Minibinder side chains against a Borreliaceae ParA family ATPase

The site is a largely hydrophobic, helical surface, rich in isoleucine, leucine and aromatic side chains, with a few lysines and an asparagine among them. A binder has to cover the nonpolar surface closely without stranding polar groups away from water or a partner. The target is a ParA family ATPase from Borreliaceae, possibly just one domain of it, and the binder is a 65-residue minibinder with three helices. None of these binders has been made or assayed, so every structure and outcome is a prediction.

Target sequence: MDEKKPEIISVSNIKGGVGKSILTIIFSYILKNMGKKVLVIDFDPQNSLTSYFFKYVKSLSKNNVYALLKENPNFNLDKYLSKINENIYLIPSHPNLHLFNKENTSYKELFLKYRLKKTLPDYKFDYVIIDTSLI

Starting binder: DESDLEKAMEILAEGLIKAKSTKEEKEVISRALKVIKKLKKEKDSEEIDFIIRMLERALKYLDSQ

A model of the two together, with the target as the first chain:
């Protein structure tokens, strides 16, 4: 059976700050070193993961996960992808993520996953790692 | 202590970002693995074990290229 869907991994149960983003970076590079194509998504309004990759991000106001969530269903994923290297791509965060309704935090991540699931097969990622806040 | 593990992990992540070759990546991983194994002797945990196994797997893969 030919599976086009990537494995989706959420990093959320680690104490906040540098530790969660650091683990996300390390896992993405380990997967890269195993020949895997990896999408990392900074879904934390504190944007610590994005900060580590800041020199690769074109504009936080345009190419971020908050803007992606506000797109219509037929959006072009290409414009949200920041290329880190040949194997690792980033969808950066934005502080405006905190503007989403807090009661819907688990629905926000599910909504992100659902929206990406329709478009991701075209990009042939092996893994998607979501660096997320539970608050 | 927990601060020492956090520092070792940060150095590893920054080193991986900066590395420009497979050789440099192997060196960064190998140095981090030595430090983290030493920390395991002082404080044994499931998190440290998992990190060690993942780094050893990555190094084995890189050695096979």
């Amino acid at each position: 059976m030919d599976e086009k869907k990537p494995e989706i991994i959420s990093v959320s149960n680690i104490k906040g700050g540098v530790g969660k983003s650091i683990l996300t970076i390390i896992f993405s590079y380990i997967l890269k070193n195993m020949g895997k194509k990896v999408l990392v998504i900074d879904f934390d309004p504190q944007n610590s993961l994005t900060s580590y990759f800041f020199k690769y991000v074109k504009s936080l106001s345009k190419n971020n996960v908050y803007a992606l969530l506000k797109e219509n269903p037929n959006f072009n994923l290409d414009k949200y992808l920041s290329k880190i290297n040949e194997n690792i791509y980033l969808i950066p965060s934005h502080p405006n993520l905190h503007l989403f309704n807090k009661e819907n935090t688990s629905y926000k991540e599910l909504f992100l996953k659902y929206r990406l699931k329709k478009t991701l097969p075209d990009y042939k990622f092996d893994y998607v790692i979501i660096d997320t806040s539970l608050i | 202590d927990e601060s020492d593990l956090e520092k070792a992990m940060e150095i590893l992540a920054e080193g991986l970002i900066k590395a420009k070759s497979t050789k440099e990546e192997k060196e960064v991983i190998s140095r981090a693995l030595k430090v983290i194994k030493k920390l395991k002797k002082e404080k044994d945990s499931e998190e440290i074990d998992f990190i060690i196994r993942m780094l050893e797997r990555a190094l084995k893969y890189l050695d096979s290229q």

At the start, binder helix 1 lays M9 and L12 against target I26, E10 against I22, A13 against I22 and I25, L16 against I26 and Y29, and I17 against I25, Y29 and F53. In helix 2, E25 forms a salt bridge with target K32. Helix 3 brings F50 to target F27, M54 and A58 to target I30, and Y61 and L62 to the region of target N33 and M34. Each variant is built on the baseline, the best design so far, and every swap is in the binder.

The variant with E10Q, L16M and A58T underperforms the starting design in silico. It removes a charge beside target I22, puts a more flexible chain where leucine meets target I26 and Y29, and adds a polar branch beside target I30. The model cannot place it reliably, and the effects cannot be separated. The baseline stays.

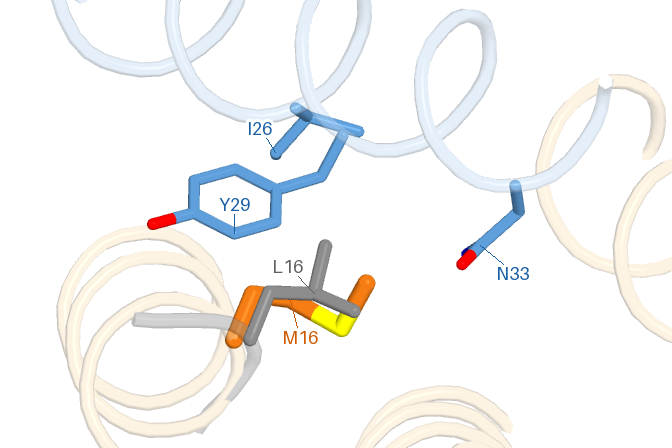
The L16M swap, with the old side chain in gray, the new one in orange, and target I26, Y29 and N33 in blue. Throughout, dashed lines are the polar contacts of just the one model drawn; the text goes by what most predictions agree on, which may be fewer bonds.

E25Q alone is less likely to bind, by the model. Glutamine is about the size of glutamate but lacks the charge that pairs with target K32. No dependable complex emerges, so the lost salt bridge is an inferred cause, and E25 stays.

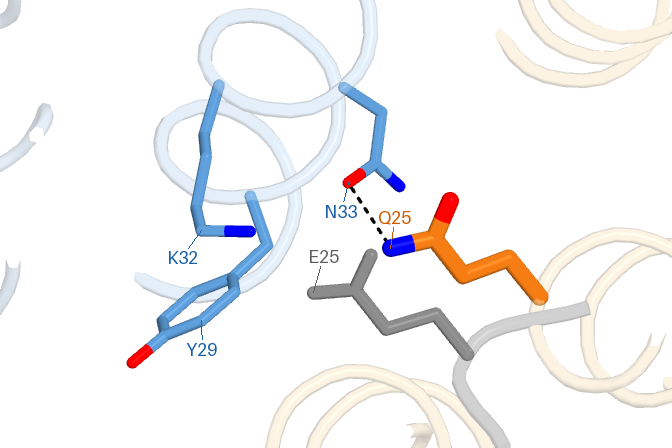
E25Q beside target Y29, K32 and N33.

Together, L16I, I17W and L62Y underperform in silico and are dropped. The original side chains at 16 and 17 cover target I25, I26, Y29 and F53, while L62 rests on target N33. Larger rings and a shifted branch may fit these surfaces poorly, but the variant's placement is too uncertain to tell.

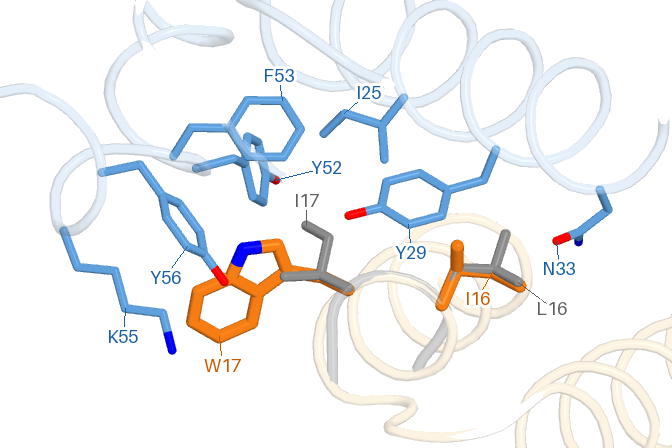
I17W and L16I, laid onto the earlier design's pose, near target I25, Y29, Y52 and F53.

Q65H is about as likely to bind as the baseline, by the model. The glutamine at the binder's C-terminus has no stable contact with the target, which may explain the indifference, although the histidine variant has no trustworthy placement. The swap is not kept.

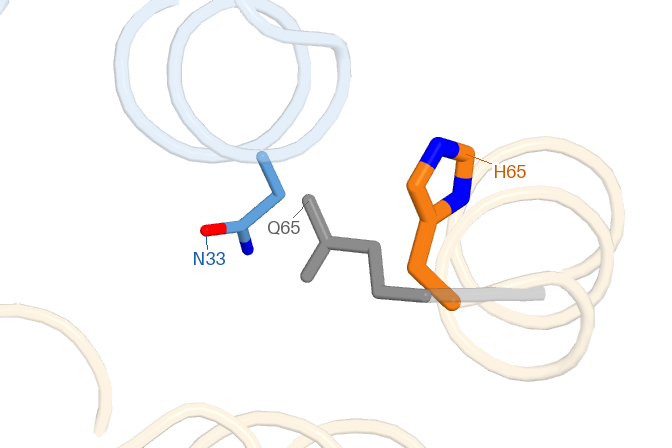
Q65H with target N33.

R57K outperforms the baseline by a wide margin in silico. The arginine in helix 3 has no lasting target contact, whereas the lysine just grazes target M34, and binder L55 now meets target I30. Lysine keeps the positive charge with a smaller end group, which may let the helix settle better, though these modest changes hardly explain so large a gain. R57K enters the baseline.

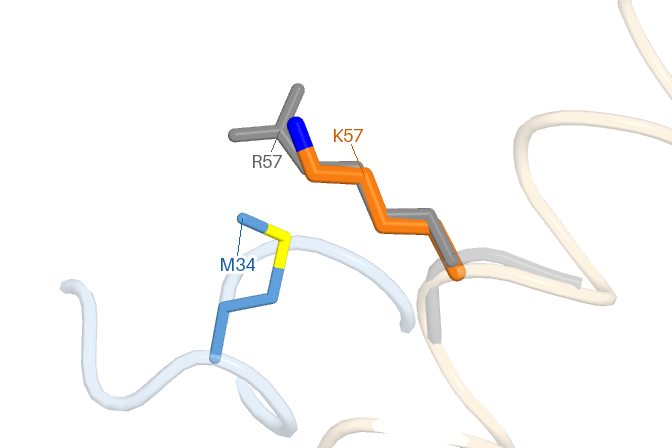
R57K next to target M34.

With M9L, the binder is far less likely to bind, by the model. Both side chains lie against target I26, but binder A13 loses its contact with target I22. In this background, the shorter, branched leucine may seat helix 1 differently. The baseline is unchanged.

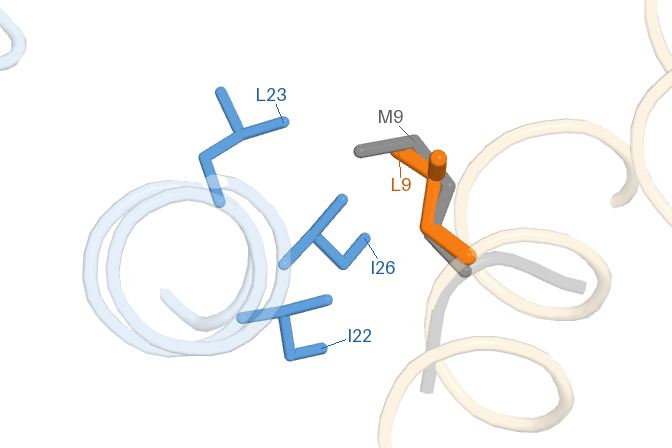
M9L among target I22, L23 and I26.

The combination of L12F, I17V and K57A underperforms heavily in silico. It enlarges the side chain on target I26, shortens the one that now spans target I25, Y29, Y52 and F53, and removes the lysine near target M34. Any of these could be costly, and there is no reliable complex to inspect. None is kept.

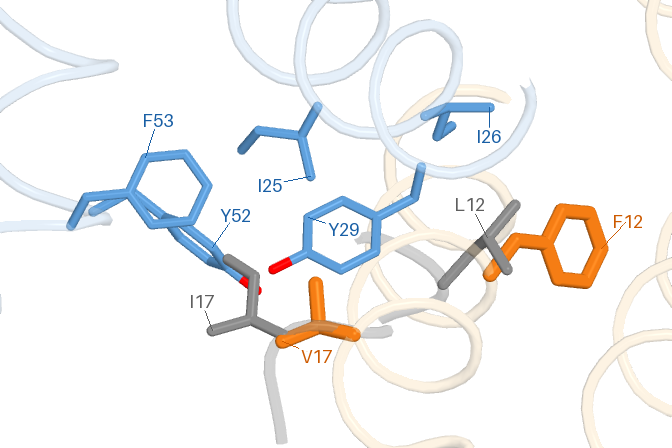
I17V and L12F with target I25, I26, Y29, Y52 and F53.

E25Q, this time on the R57K baseline, is far less likely to bind, by the model. Again the neutral amide cannot form the salt bridge to target K32, and again the binder finds no convincing position. Losses in both backgrounds suggest that the charge matters, and glutamate remains.

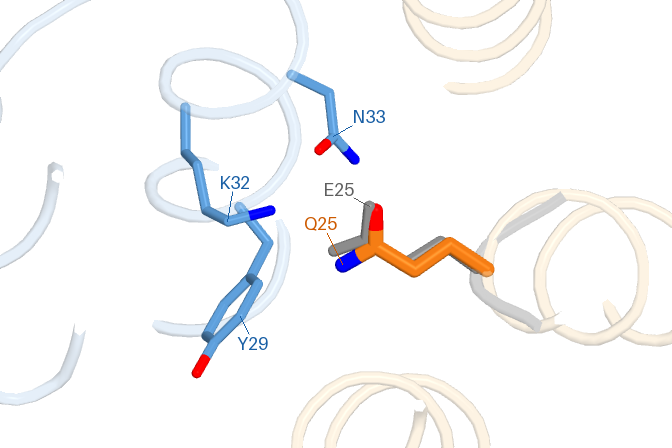
E25Q, laid onto the earlier design's pose, with target Y29, K32 and N33.

A variant carrying L12F, K37R and F50V strongly underperforms in silico and is set aside. Of the replaced residues, only L12 consistently touches the target in this baseline, at I26. A phenyl ring may crowd that spot, and shrinking F50 could disturb the binder's own packing, but neither swap is isolated and the bound arrangement is unresolved.

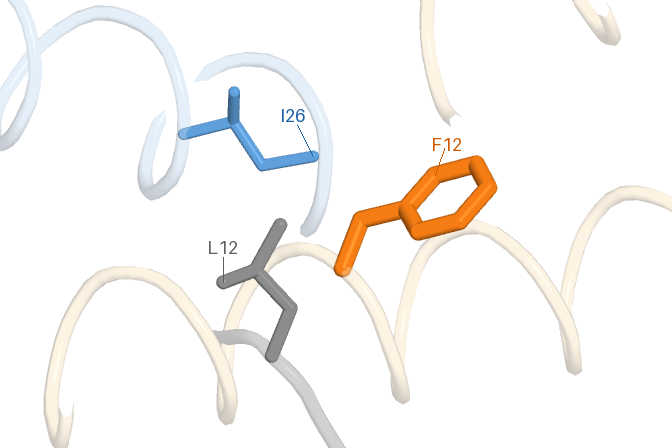
L12F against target I26.

I17A, E25F and L55F together are less likely to bind, by the model. The binder adopts a different pose. Its A17 keeps none of isoleucine's contacts with target I25, Y29, Y52 and F53, its F25 lies on target I14 with no salt bridge to K32, and its F55 reaches target I26 as well as I30. The new aromatic contacts apparently do not repay what is lost, and the baseline holds.

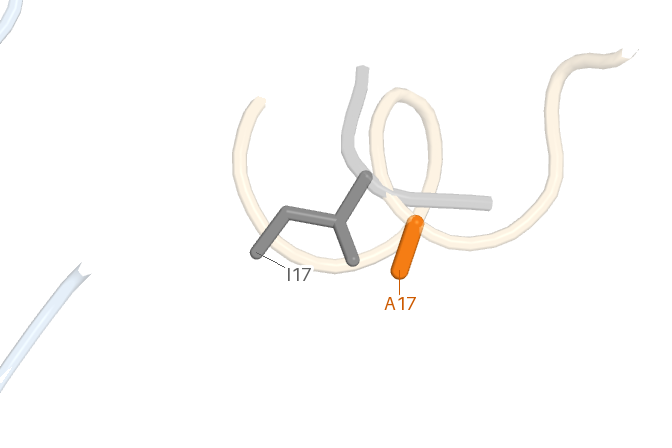
I17A, with the old binder laid onto the new pose and no target residue close enough to draw.

Swapping in I17T, M54W and K57R makes the design underperform sharply in silico. Threonine brings a hydroxyl to the largely nonpolar patch around target I25 and F53, tryptophan adds bulk at target I30, and arginine reverses the earlier helpful swap near target M34. Each is a plausible liability, but no credible complex distinguishes them. All are discarded.

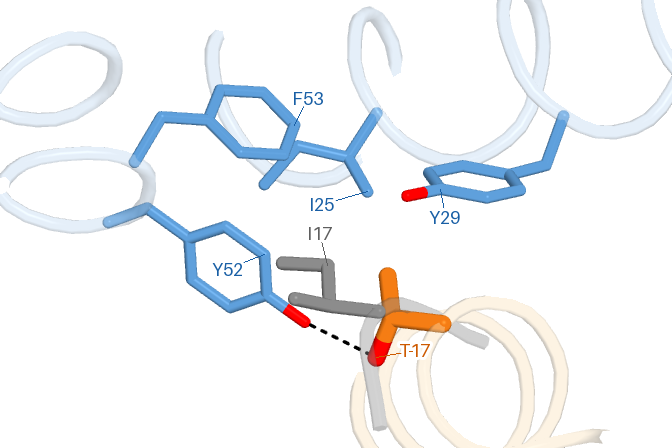
I17T facing target I25, Y29, Y52 and F53.

The L16R, E25R and L55E variant is much less likely to bind, by the model. Charges replace the leucines on target Y29 and I30, and a positive side chain replaces the partner of target K32. Charge burial and repulsion are reasonable explanations, though the variant cannot be placed with confidence. The baseline still carries only R57K.

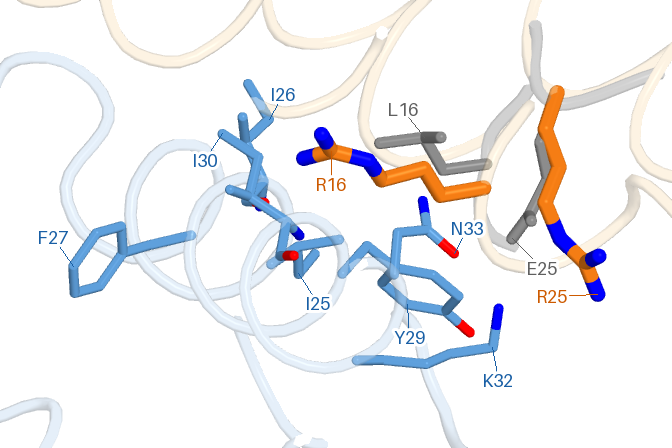
L16R and E25R, laid onto the earlier design's pose, near target I26, Y29, I30, K32 and N33.

The M9L, E47T and L55A variant greatly outperforms the baseline in silico. Binder L9 keeps the contact with target I26, T47 reaches target V11 where glutamate had no regular partner, and A55 still touches target I30. Elsewhere, binder L16 regains target I26, and E25 lies closely along target Y29 and K32. Binder L12, I17 and M54 give up their contacts with target I26, Y29 and I30, respectively.

An uncharged threonine with a methyl group should suit a valine neighbor better than glutamate does, and a smaller residue at 55 may let the helices settle differently. No single swap can take the credit. M9L alone was strongly unfavorable, so either its effect depends on its companions or they outweigh it. All three join the baseline.

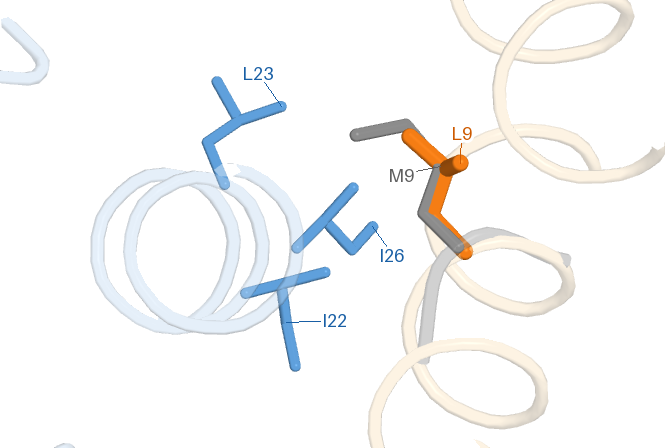
M9L with target I22, L23 and I26.

E10F is far less likely to bind than this new baseline, by the model. The glutamate rests against target I22 and now forms a hydrogen bond with target Y52. Phenylalanine cannot make that bond and may be too bulky here, although no reliable structure confirms this. E10 stays.

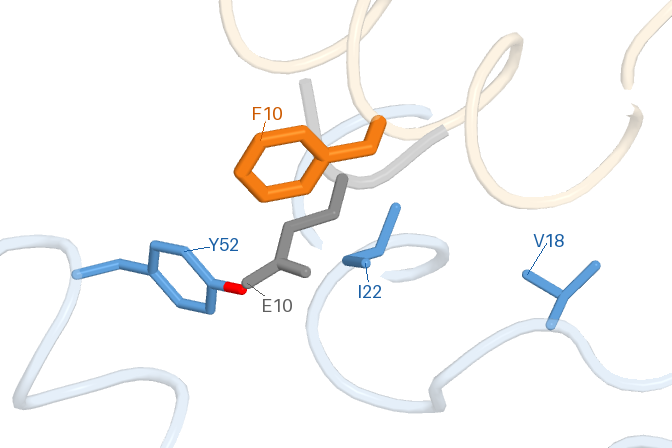
E10F near target V18, I22 and Y52.

In silico, A58D underperforms severely. The alanine's methyl group sits against target M34, where aspartate would probably force a larger, charged group into a close nonpolar contact. The variant's position is left uncertain, and alanine is retained.

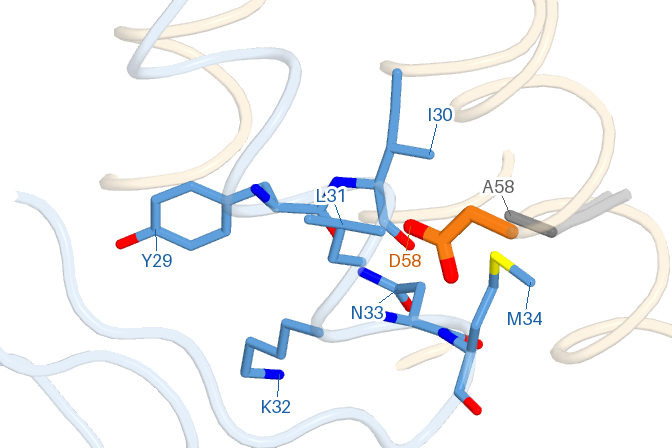
A58D, laid onto the earlier design's pose, beside target residues Y29 through M34.

E25L makes binding much less likely, by the model. In this baseline the glutamate lies along target Y29 and K32, pairs with the K32 charge and hydrogen bonds to target N33. Leucine could supply nonpolar contact but neither polar interaction, which may be why no well-defined complex appears. It is not kept.

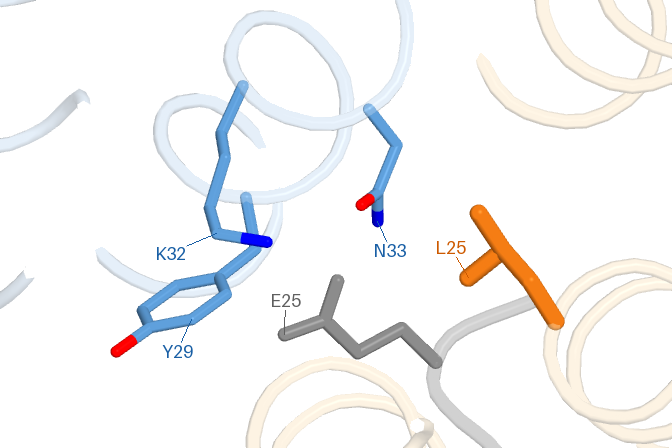
E25L with target Y29, K32 and N33.

K57H underperforms markedly in silico. Histidine touches target M34 as lysine does, so the local contact does not explain the drop. Farther away, binder E10 loses its hydrogen bond to target Y52, E14 leaves the same tyrosine, and L16 leaves target I26. Binder L12, I17 and E25 gain contacts with target I26, Y29 and N33, respectively, apparently without compensating. A swap in helix 3 thus seems able to reseat helix 1, and lysine stays.

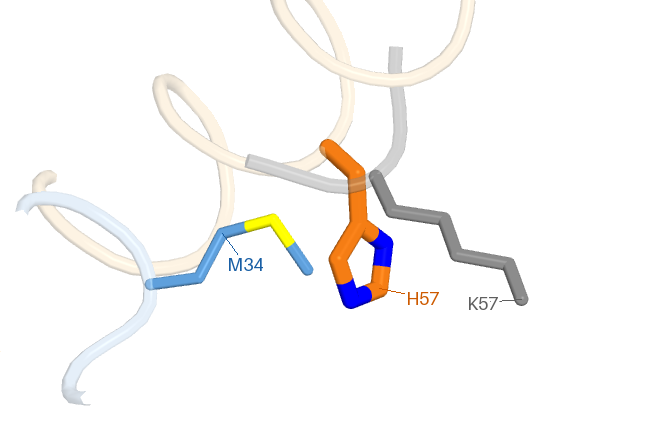
K57H beside target M34.

By the model, E25I is far less likely to bind. Isoleucine touches only target N33, giving up the salt bridge, the hydrogen bond and the contact with target Y29. The pose shifts, separating binder E14 from target Y52 and binder I17 from target F53, and breaking the hydrogen bond from E10. Binder L12, I17 and M54 pick up target I26, Y29 and L31, respectively. This suggests that E25 helps hold the whole binder in register, and it is retained.

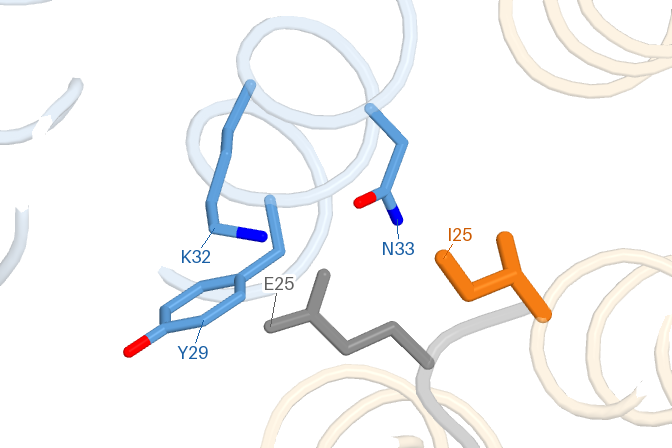
E25I near target Y29, K32 and N33.

A13R, I17L and E25D together underperform by a wide margin in silico and are not adopted. Binder A13 nestles among target I22, I25 and I26, probably with little room for arginine. Leucine reshapes the contact with target I25, Y52 and F53, and aspartate keeps the charge but has less reach toward target K32. Without a dependable complex, the cause stays open.

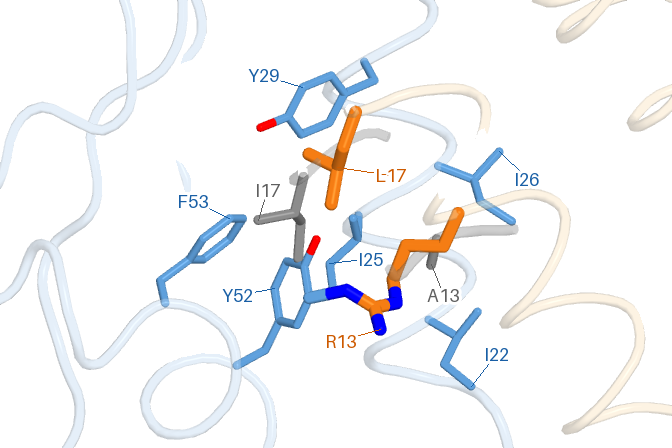
I17L and A13R with target I22, I25, I26, Y29, Y52 and F53.

The best design overall carries M9L, E47T, L55A and R57K. It far outperforms the start in silico, and its interface is predicted with confidence.

Final binder: DESDLEKALEILAEGLIKAKSTKEEKEVISRALKVIKKLKKEKDSETIDFIIRMAEKALKYLDSQ

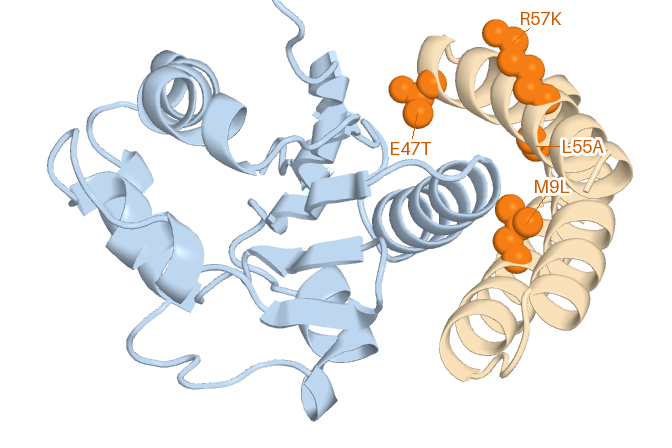
The whole final complex, with the target in pale blue, the binder in pale orange and the side chains that differ from the start as orange spheres.

The predictions favor a binder that covers the target helix running from I22 to M34 with closely fitting nonpolar side chains. On binder helix 1, that means L9 and L16 at target I26, a small A13, and I17 against target I25, Y52 and F53. Helix 2 adds I29 and A32 at target I30 and I26. On helix 3, F50, I51 and M54 gather around target F27, while K57, A58 and Y61 meet target M34. Lysine is preferred at 57 over both arginine and histidine. Binder T47 at target V11 and A55 at target I30 are supported only as a set with L9, and the preferences at 13, 16 and 17 also rest on combined swaps.

The predictions also favor glutamate at binder 25, paired with target K32 and N33, and at binder 10, hydrogen bonded to target Y52. Binder E2 adds a salt bridge to target K15, though no swap probes it. The model disfavors making E25 neutral, replacing E10 with a phenyl ring and putting aspartate at 58. With less certainty, it also disfavors adding charge or large rings to the nonpolar face.